# Nanobody variants against a Dyadobacter alpha amylase C-terminal domain-containing protein

The target is an alpha amylase C-terminal domain-containing protein from Dyadobacter, possibly a single domain of it: MNTEISPPSSGLQQKETALQDFLKAFMHTPASMRELQSLIEQQPDLLLGDHYWRTISQNGIDFNLPSDNDGSIGNLIAFSRISNEREVLCAINLHTQDHTAVYVTLDDSMHLSGSKMNCLYASAASPQELNVEDRNGKAVRLTVPPRGLVIYA

The starting nanobody, numbered sequentially along the chain like the target, is: QVQLVESGGGLVQAGDSLRLSCAASGRTAFFSHVAWFRQAPGKEREFVAAISWSRGSTYYADSVRGRFTISKDNAKNTVNLRMNSLKSEDTAIYYCAAILPLMRPNPPDPEKYAYWGQGTQVTVSS

The predicted pose of the binder on its target:
């Protein structure tokens, strides 16, 4: 049953549009802009790394791109920037009022099971570390505040 | 709100040089890339040049390579397009545009640009 209107290839374009719209609104706040700007200036790899959309899962077993999922997790968009053997995981939550918690896939070759990813930025209180788990590949359980942006590496 | 403001357009003769500038309001704005596009009457908007905000890497359309130079002035936080050996075919409205940080860049693709200026007219008479 399709709950997304777009064809599979246009689902990625819808995610790009949603991310662009989110970032425009997010960066309208001067404090948020200065914090993110400072992070990127200190870690330019956030702008240099290759961009990979990440699949997500509510149950940690069935992973899909958000455009393929229905319900509460469809508002979470996750992507990674990868360069120099470092993965920087970014996620936004389009829910206006609710935290969204999902499992998010990582590059399978760059992370050891049981290793940690550290919080580089969070728009609201968020865990300082994420544990990398084996879920037929590598994944983390990620909780993103409403209308929030989090960045882990 | 980020606003991009172009300046430096005008009427020149073929063979002349002209310098366009693009300023972001607030000077606290930052981007993945800033680019120039142009649109002549009756034609589609076309890519001219782009520069990476942080790294300074440059990209040019084939039609302007070797004649145009894009640069970023870090002190003024502006992006400039120096246009040498202008031709009548360069007549167009020139637009400054910017890709937000964290977005996947594709400098020639206008769909990647979140902010657009109002444009400045460049007219090259023969």

All structures and effects described here are computational predictions, judged at the binding interface, and none has been measured.

1. With T28Y in CDR1 and P101H in CDR3, the nanobody is predicted to bind far worse than the starting design, our first incumbent. T28 only grazes target M33 and Q37, while P101 rests on target M27 and I40. A polar imidazole may suit that nonpolar surface poorly, but the variant has no reliable pose, so we cannot separate the two substitutions.

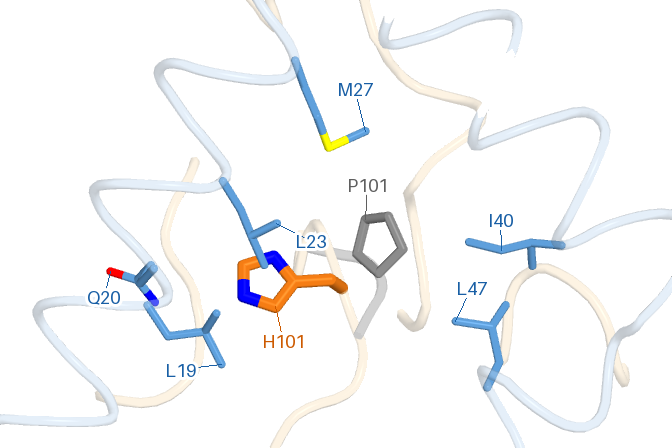
P101H laid onto the earlier design's pose near target L23, M27, I40 and L47, with the old side chain gray, the new one orange and target residues blue. Dashes in these pictures mark polar contacts in a single prediction; the text counts only contacts that most of the models share.

2. P101L alone has a positive predicted effect, and this variant becomes the incumbent. Leucine keeps the contact with target I40 and trades M27 for L47, probably reaching further into the hydrophobic patch than proline can. Binder R27 now lies against target M27 and M33 and hydrogen bonds to the M27 backbone, while binder L100 lets go of target Q20.

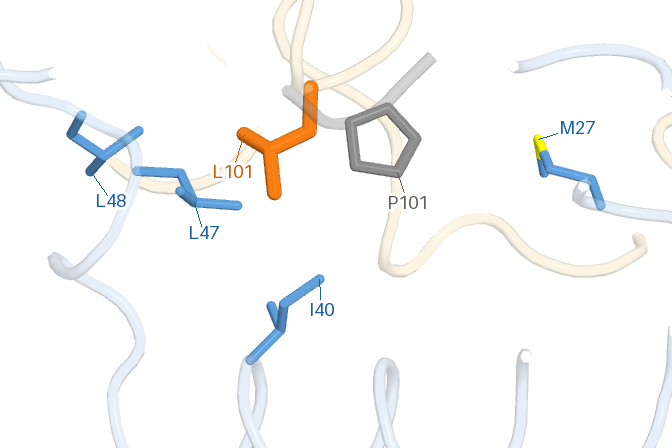
P101L with target M27, I40, L47 and L48.

3. For F30K in CDR1 with R104P in CDR3, the predicted effect is strongly negative. In the incumbent, F30 covers target M27, M33, L36, Q37 and I40, and R104 leans on target H51. No dependable pose emerges for the variant. Lysine would bring a charge into a largely greasy site, and proline would constrain CDR3 while removing a long side chain, so either could be responsible.

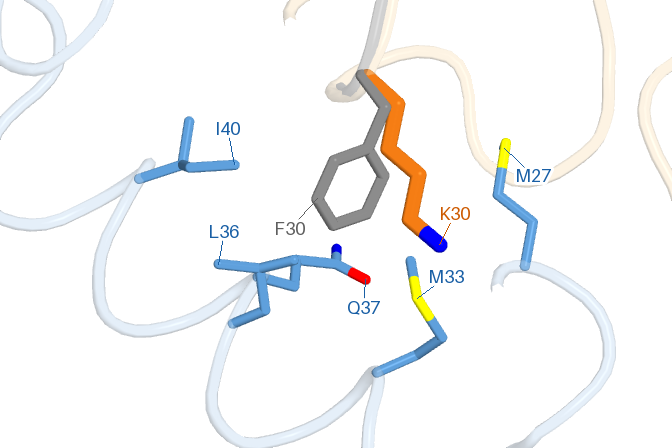
F30K laid onto the earlier design's pose, with target M27, M33, L36, Q37 and I40.

4. The variant combining S54T in CDR2 with M103F and Y113W in CDR3 is predicted to bind much worse. M103 normally lies along the target helix at L19, Q20 and L23, whereas S54 just brushes target L48 and Y113 brushes Q20. A rigid ring may not fit where flexible methionine does, though that is a guess, since the variant cannot be placed with confidence.

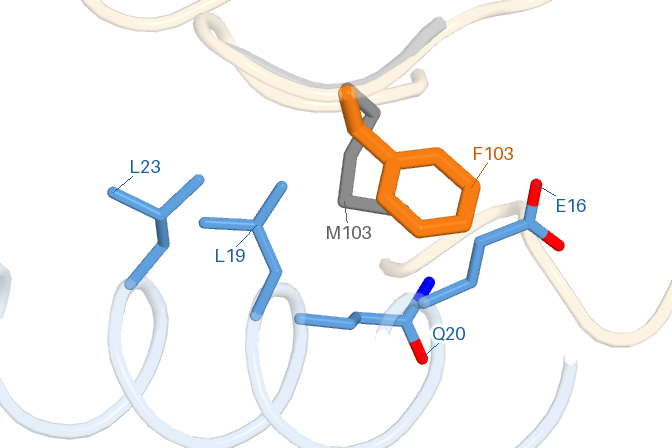
M103F with target E16, L19, Q20 and L23.

5. F30L, L101I and M103S together are predicted to bind far worse than the incumbent. L30 keeps most of the phenylalanine's partners but misses target Q37. I101 still meets target I40 and L47 and adds a backbone hydrogen bond to R81. S103 hardly reaches target L19 and L23, and binder R27 stops packing on target M27. The likeliest cost is lost nonpolar coverage, which the new hydrogen bond does not appear to repay.

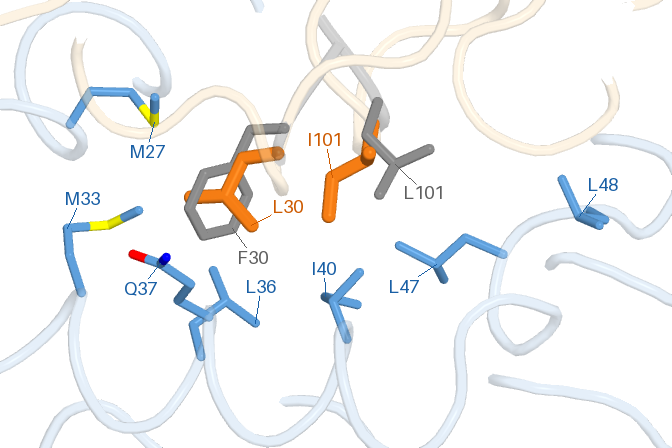
F30L and L101I with target M27, M33, L36, Q37, I40 and L47.

6. Pairing R27M in CDR1 with Y115W in CDR3 gives a negative predicted effect. The binder's new methionine still packs against target M27 and M33, but its side chain cannot make the arginine's hydrogen bond to the target backbone. W115 moves from target K24 to M27. CDR3 also loosens, as L100 loses target K24, L102 loses L149 and M103 loses L23, so the cost may be spread across the interface.

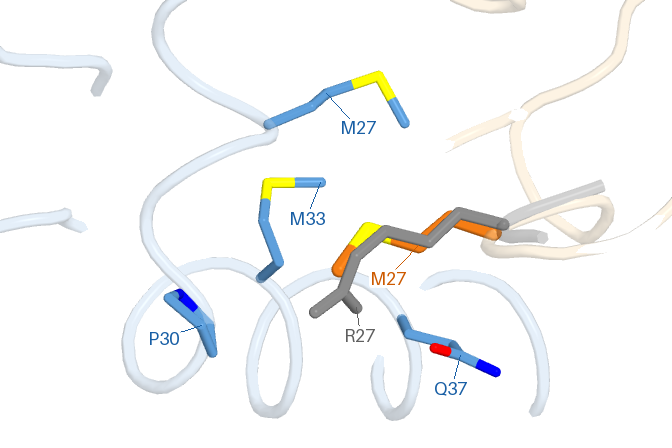
The binder's R27M with target M27, P30, M33 and Q37.

7. With K112Q and A114G, both in CDR3, the design is predicted to bind better and takes over as incumbent. Q112 replaces the lysine's salt bridge to target E16 with a hydrogen bond and keeps the backbone bond to Q20. G114 gives up alanine's packing on target Q20 and K24 but retains the backbone bond to K24. Although binder L100 leaves target K24, R104 now pairs with E16 and packs on W53, and P105 meets H51. My reading is that the loop resettles with arginine as the acid's partner, but neither substitution is tested alone.

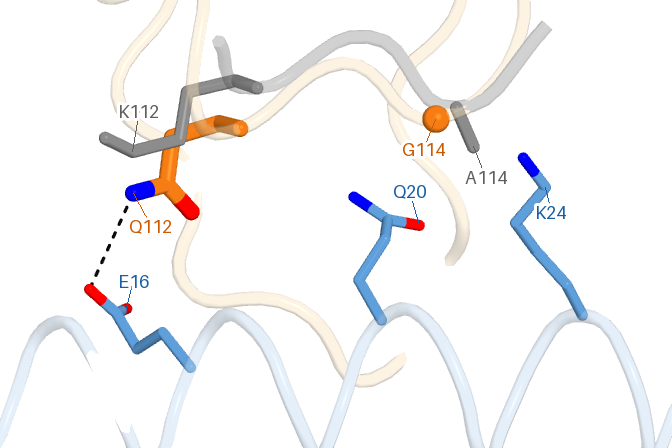
K112Q and A114G with target E16, Q20 and K24.

8. The combination of F30M, L101I and G114H is predicted to bind far worse. M30 reaches target M27, M33 and L36 but not Q37 or I40, and I101 again holds I40 and L47 while bonding through the backbone to R81. H114 packs on target Q20 and K24 at the expense of the backbone bond to K24. Binder L102, R104 and P105 lose target C90, W53 and H51 respectively, which suggests that CDR3 has been nudged off the target's strands.

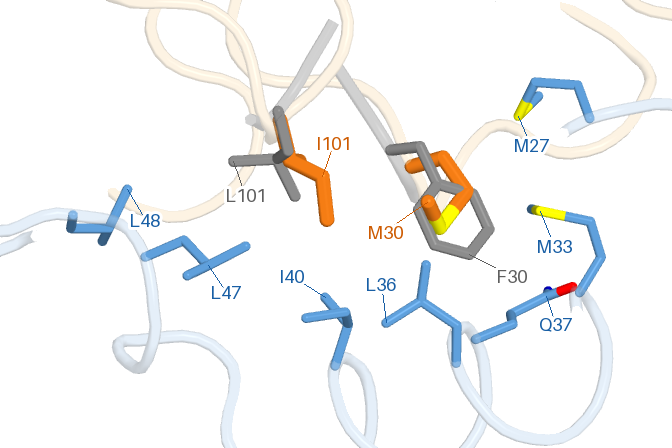
F30M and L101I with target M27, M33, L36, Q37, I40 and L47.

9. S54D with L101W has a large negative predicted effect. D54 settles against target L47, while tryptophan adds L36, L46 and I151 to the leucine's partners and makes the backbone bond to R81. Binder L100 regains target K24, but L102 loses L47 and C90, and R104 loses W53. The indole may win its contacts by displacing its neighbors. Alternatively, the aspartate may be unwelcome beside target leucines and the acidic D45.

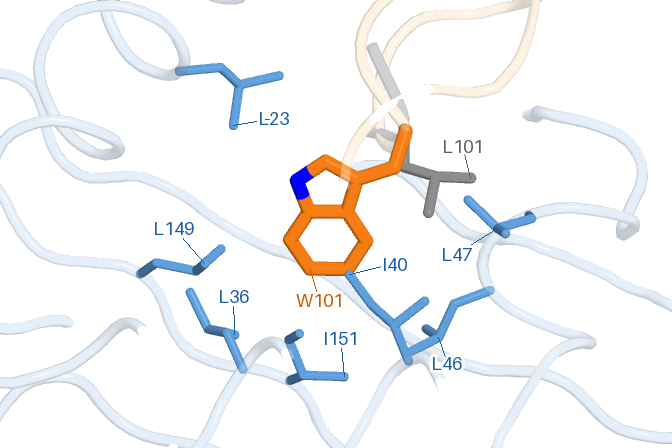
L101W with target L23, L36, I40, L46, L47 and I151.

10. Y115F leaves predicted binding essentially unchanged, and the incumbent stays. The ring shifts from target K24 to M27, as the tryptophan did in variant 6. The hydroxyl therefore seems dispensable, and that shift alone is unlikely to explain the earlier loss.

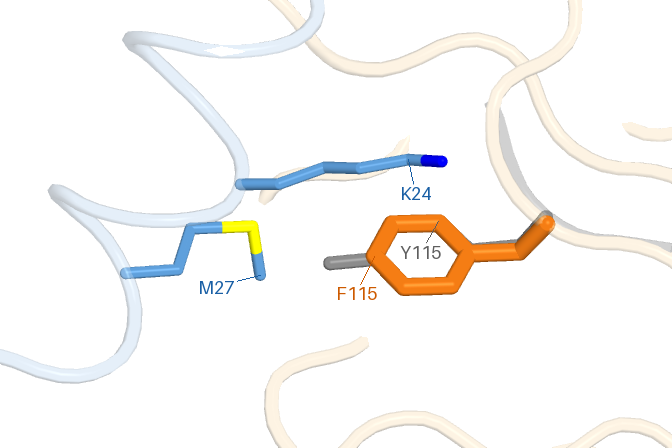
Y115F with target K24 and M27.

11. A29V in CDR1, S54V in CDR2 and N106D in CDR3 yield a variant that is predicted to bind better, and all three are carried forward in the new incumbent. A29 only skims target I40 and E41, whereas V29 packs on Q37 and I40. V54 likewise turns a glancing approach into packing on target L48. Residue 106 has no persistent target contact before or after. The valines plausibly fill small gaps at the rim, though an indirect contribution from the aspartate cannot be excluded.

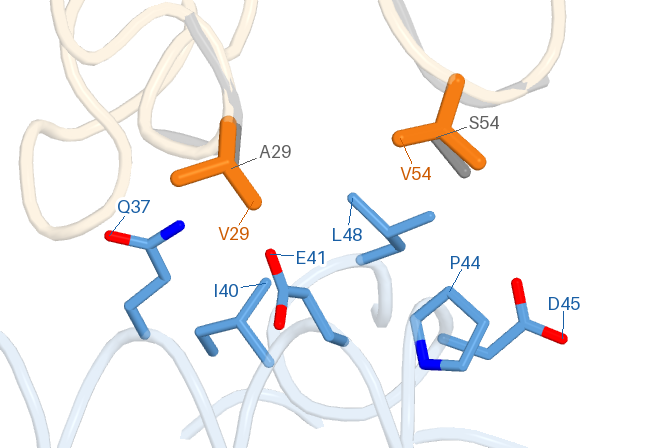
A29V and S54V with target Q37, I40, E41, P44, D45 and L48.

12. The predicted effect of F30L with Y115L is negative. Of the broad surface under the phenylalanine, L30 keeps only target M33, and L115 leaves target K24 without finding a steady partner. Binder V2 picks up target M27, but the incumbent's salt bridge between binder R55 and target D45 disappears. Both leucines seem to be poor stand-ins for a flat aromatic ring, although their shares of the loss are unknown.

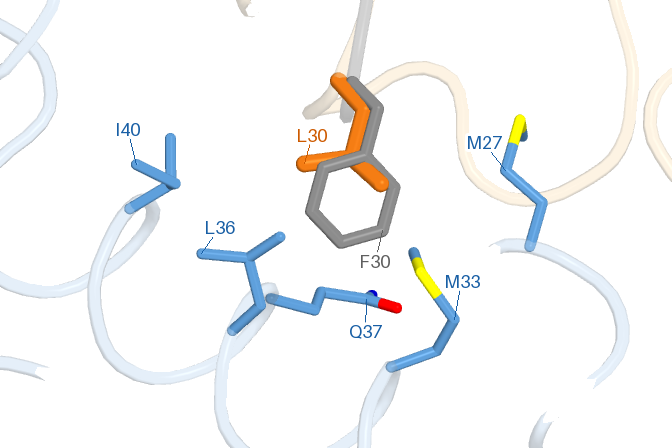
F30L with target M27, M33, L36, Q37 and I40.

13. Bringing in V29M, L100W and R104N, we get a variant predicted to bind much worse. M29 keeps target Q37 but loses I40, and W100 touches the same target L23 and M27 as leucine. N104 holds on to target H51 but, short and neutral, forfeits both the E16 salt bridge and the packing on W53. That is the most conspicuous loss, though it is not isolated. Binder L101 gains the backbone bond to target R81, again without rescuing the variant.

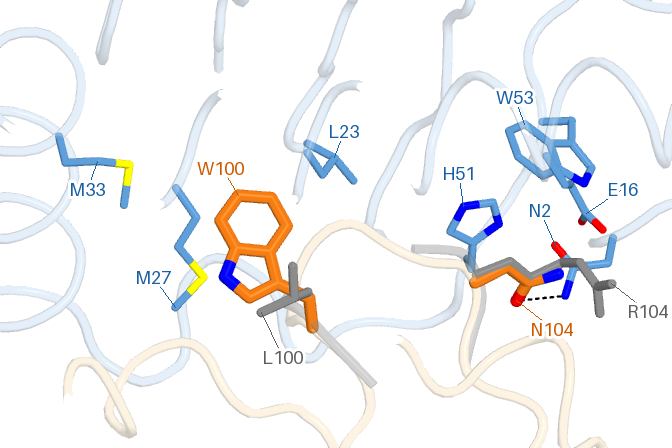
R104N and L100W with target E16, L23, M27, H51 and W53.

14. E111T and Q112I, adjacent in CDR3, have a roughly neutral predicted effect and are not kept. E111 is only marginally in touch with target Q13 and Q20, and T111 makes no lasting contact. I112 loses the hydrogen bond to target E16 but preserves the backbone bond to Q20. The side-chain bond thus looks expendable, perhaps because binder R104 already engages E16.

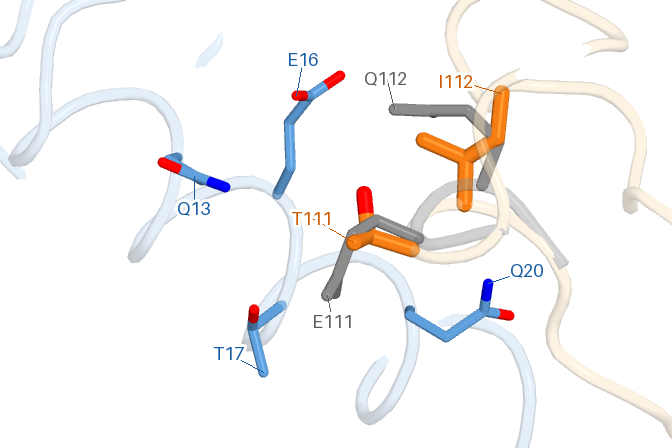
Q112I and E111T with target Q13, E16, T17 and Q20.

15. On its own, Y113D is predicted to bind far worse. The tyrosine scarcely touches target Q20, and the aspartate actually gains a backbone hydrogen bond there, but neighboring G114 loses its bond to target K24. That exchange hardly accounts for so large a drop. The tyrosine may support the shape of CDR3, or the new charge may sit badly near target D21.

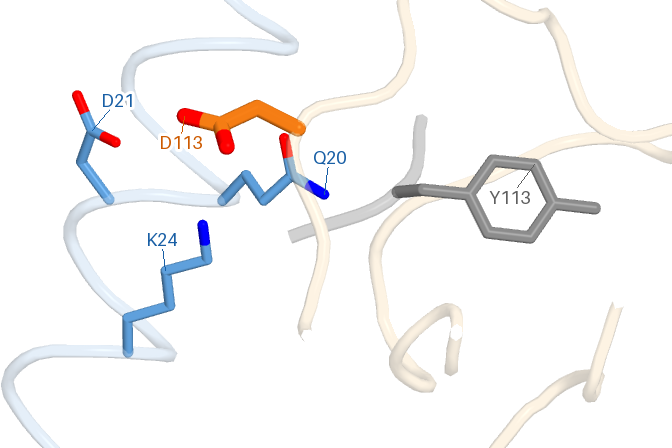
Y113D with target Q20, D21 and K24.

16. L100M is predicted to bind about as well as the incumbent, which is retained. Methionine keeps target L23 and loses M27. This part of the helix apparently accepts either medium-sized hydrophobic side chain.

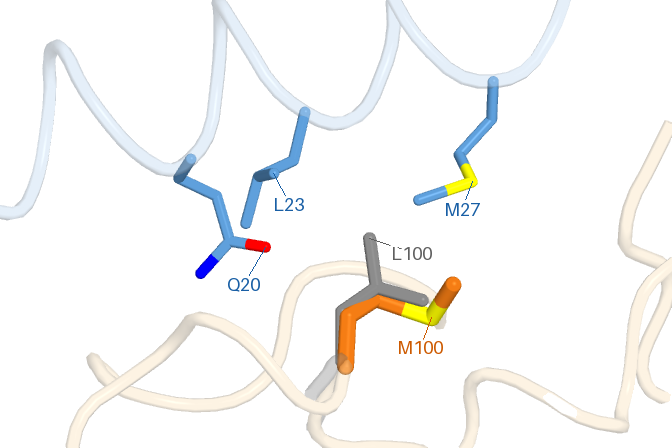
L100M with target Q20, L23 and M27.

17. For V29I, R104L and G114M, the predicted effect is strongly negative. I29 adds target E41 to the valine's contacts, M114 packs on target Q20, L23 and K24 while keeping its backbone bond, and binder E111 gains a backbone bond to Q20. L104 still covers target H51 and W53 but cannot pair with E16. The salt bridge from binder R55 to target D45 also goes, L100 loses target L23, and P105 loses H51. The extra packing seems a poor exchange for the charge pairs, and bulk at 114 may disturb the loop.

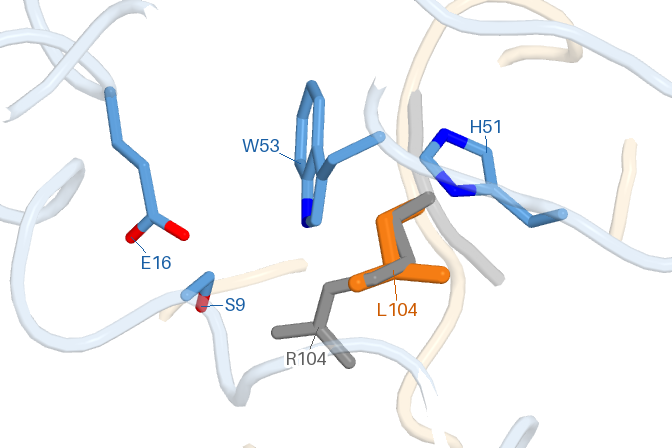
R104L with target E16, H51 and W53.

The best design overall is variant 11, which carries A29V, S54V, P101L, N106D, K112Q and A114G. It has a confidently modelled interface and is predicted to bind far better than the starting nanobody.

Its sequence is: QVQLVESGGGLVQAGDSLRLSCAASGRTVFFSHVAWFRQAPGKEREFVAAISWVRGSTYYADSVRGRFTISKDNAKNTVNLRMNSLKSEDTAIYYCAAILLLMRPDPPDPEQYGYWGQGTQVTVSS

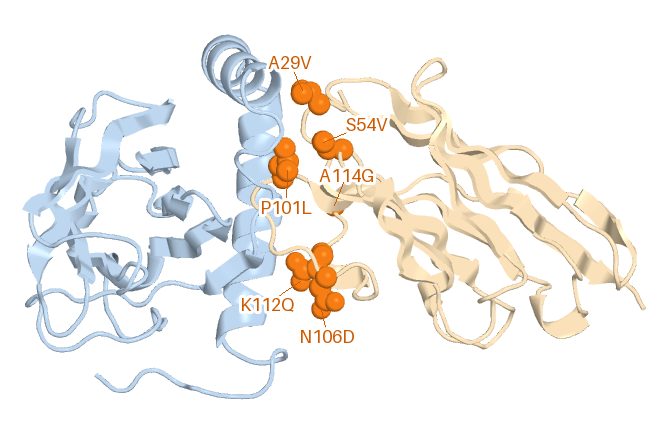
The whole final complex, with the target pale blue, the binder pale orange and the side chains that differ from the start as orange spheres.

For this target, the predictions favor a hydrophobic center built from CDR1 and CDR3. Binder F30 spreads an aromatic ring across target M27, M33, L36, Q37 and I40. L101 meets target I40 and L47, L102 reaches L23, L47, F79, C90 and L149, and M103 follows the helix around L19 and L23. Leucine at 101 is the only gain traced to a single substitution. Position 100 takes leucine or methionine, and the valines at 29 and 54 add compact packing on target I40 and L48.

Around that center, the favored design has arginine at 104 to pair with target E16 and lie on H51 and W53, arginine at 55 for target D45, and arginine at 27 against target M27 and M33. Backbone hydrogen bonds tie 112 and 114 to target Q20 and K24. Position 112 tolerates different side chains, 114 appears best kept small, and 115 accepts tyrosine or phenylalanine.

The clearest thing to avoid is aspartate in place of Y113. Every variant that replaces F30, M103 or R104, or puts a large residue at 114, is also predicted to bind worse, though always alongside other substitutions. The same holds for histidine, isoleucine or tryptophan at 101. The predictions do not favor extra contacts that come at the cost of the existing CDR3 packing and salt bridges.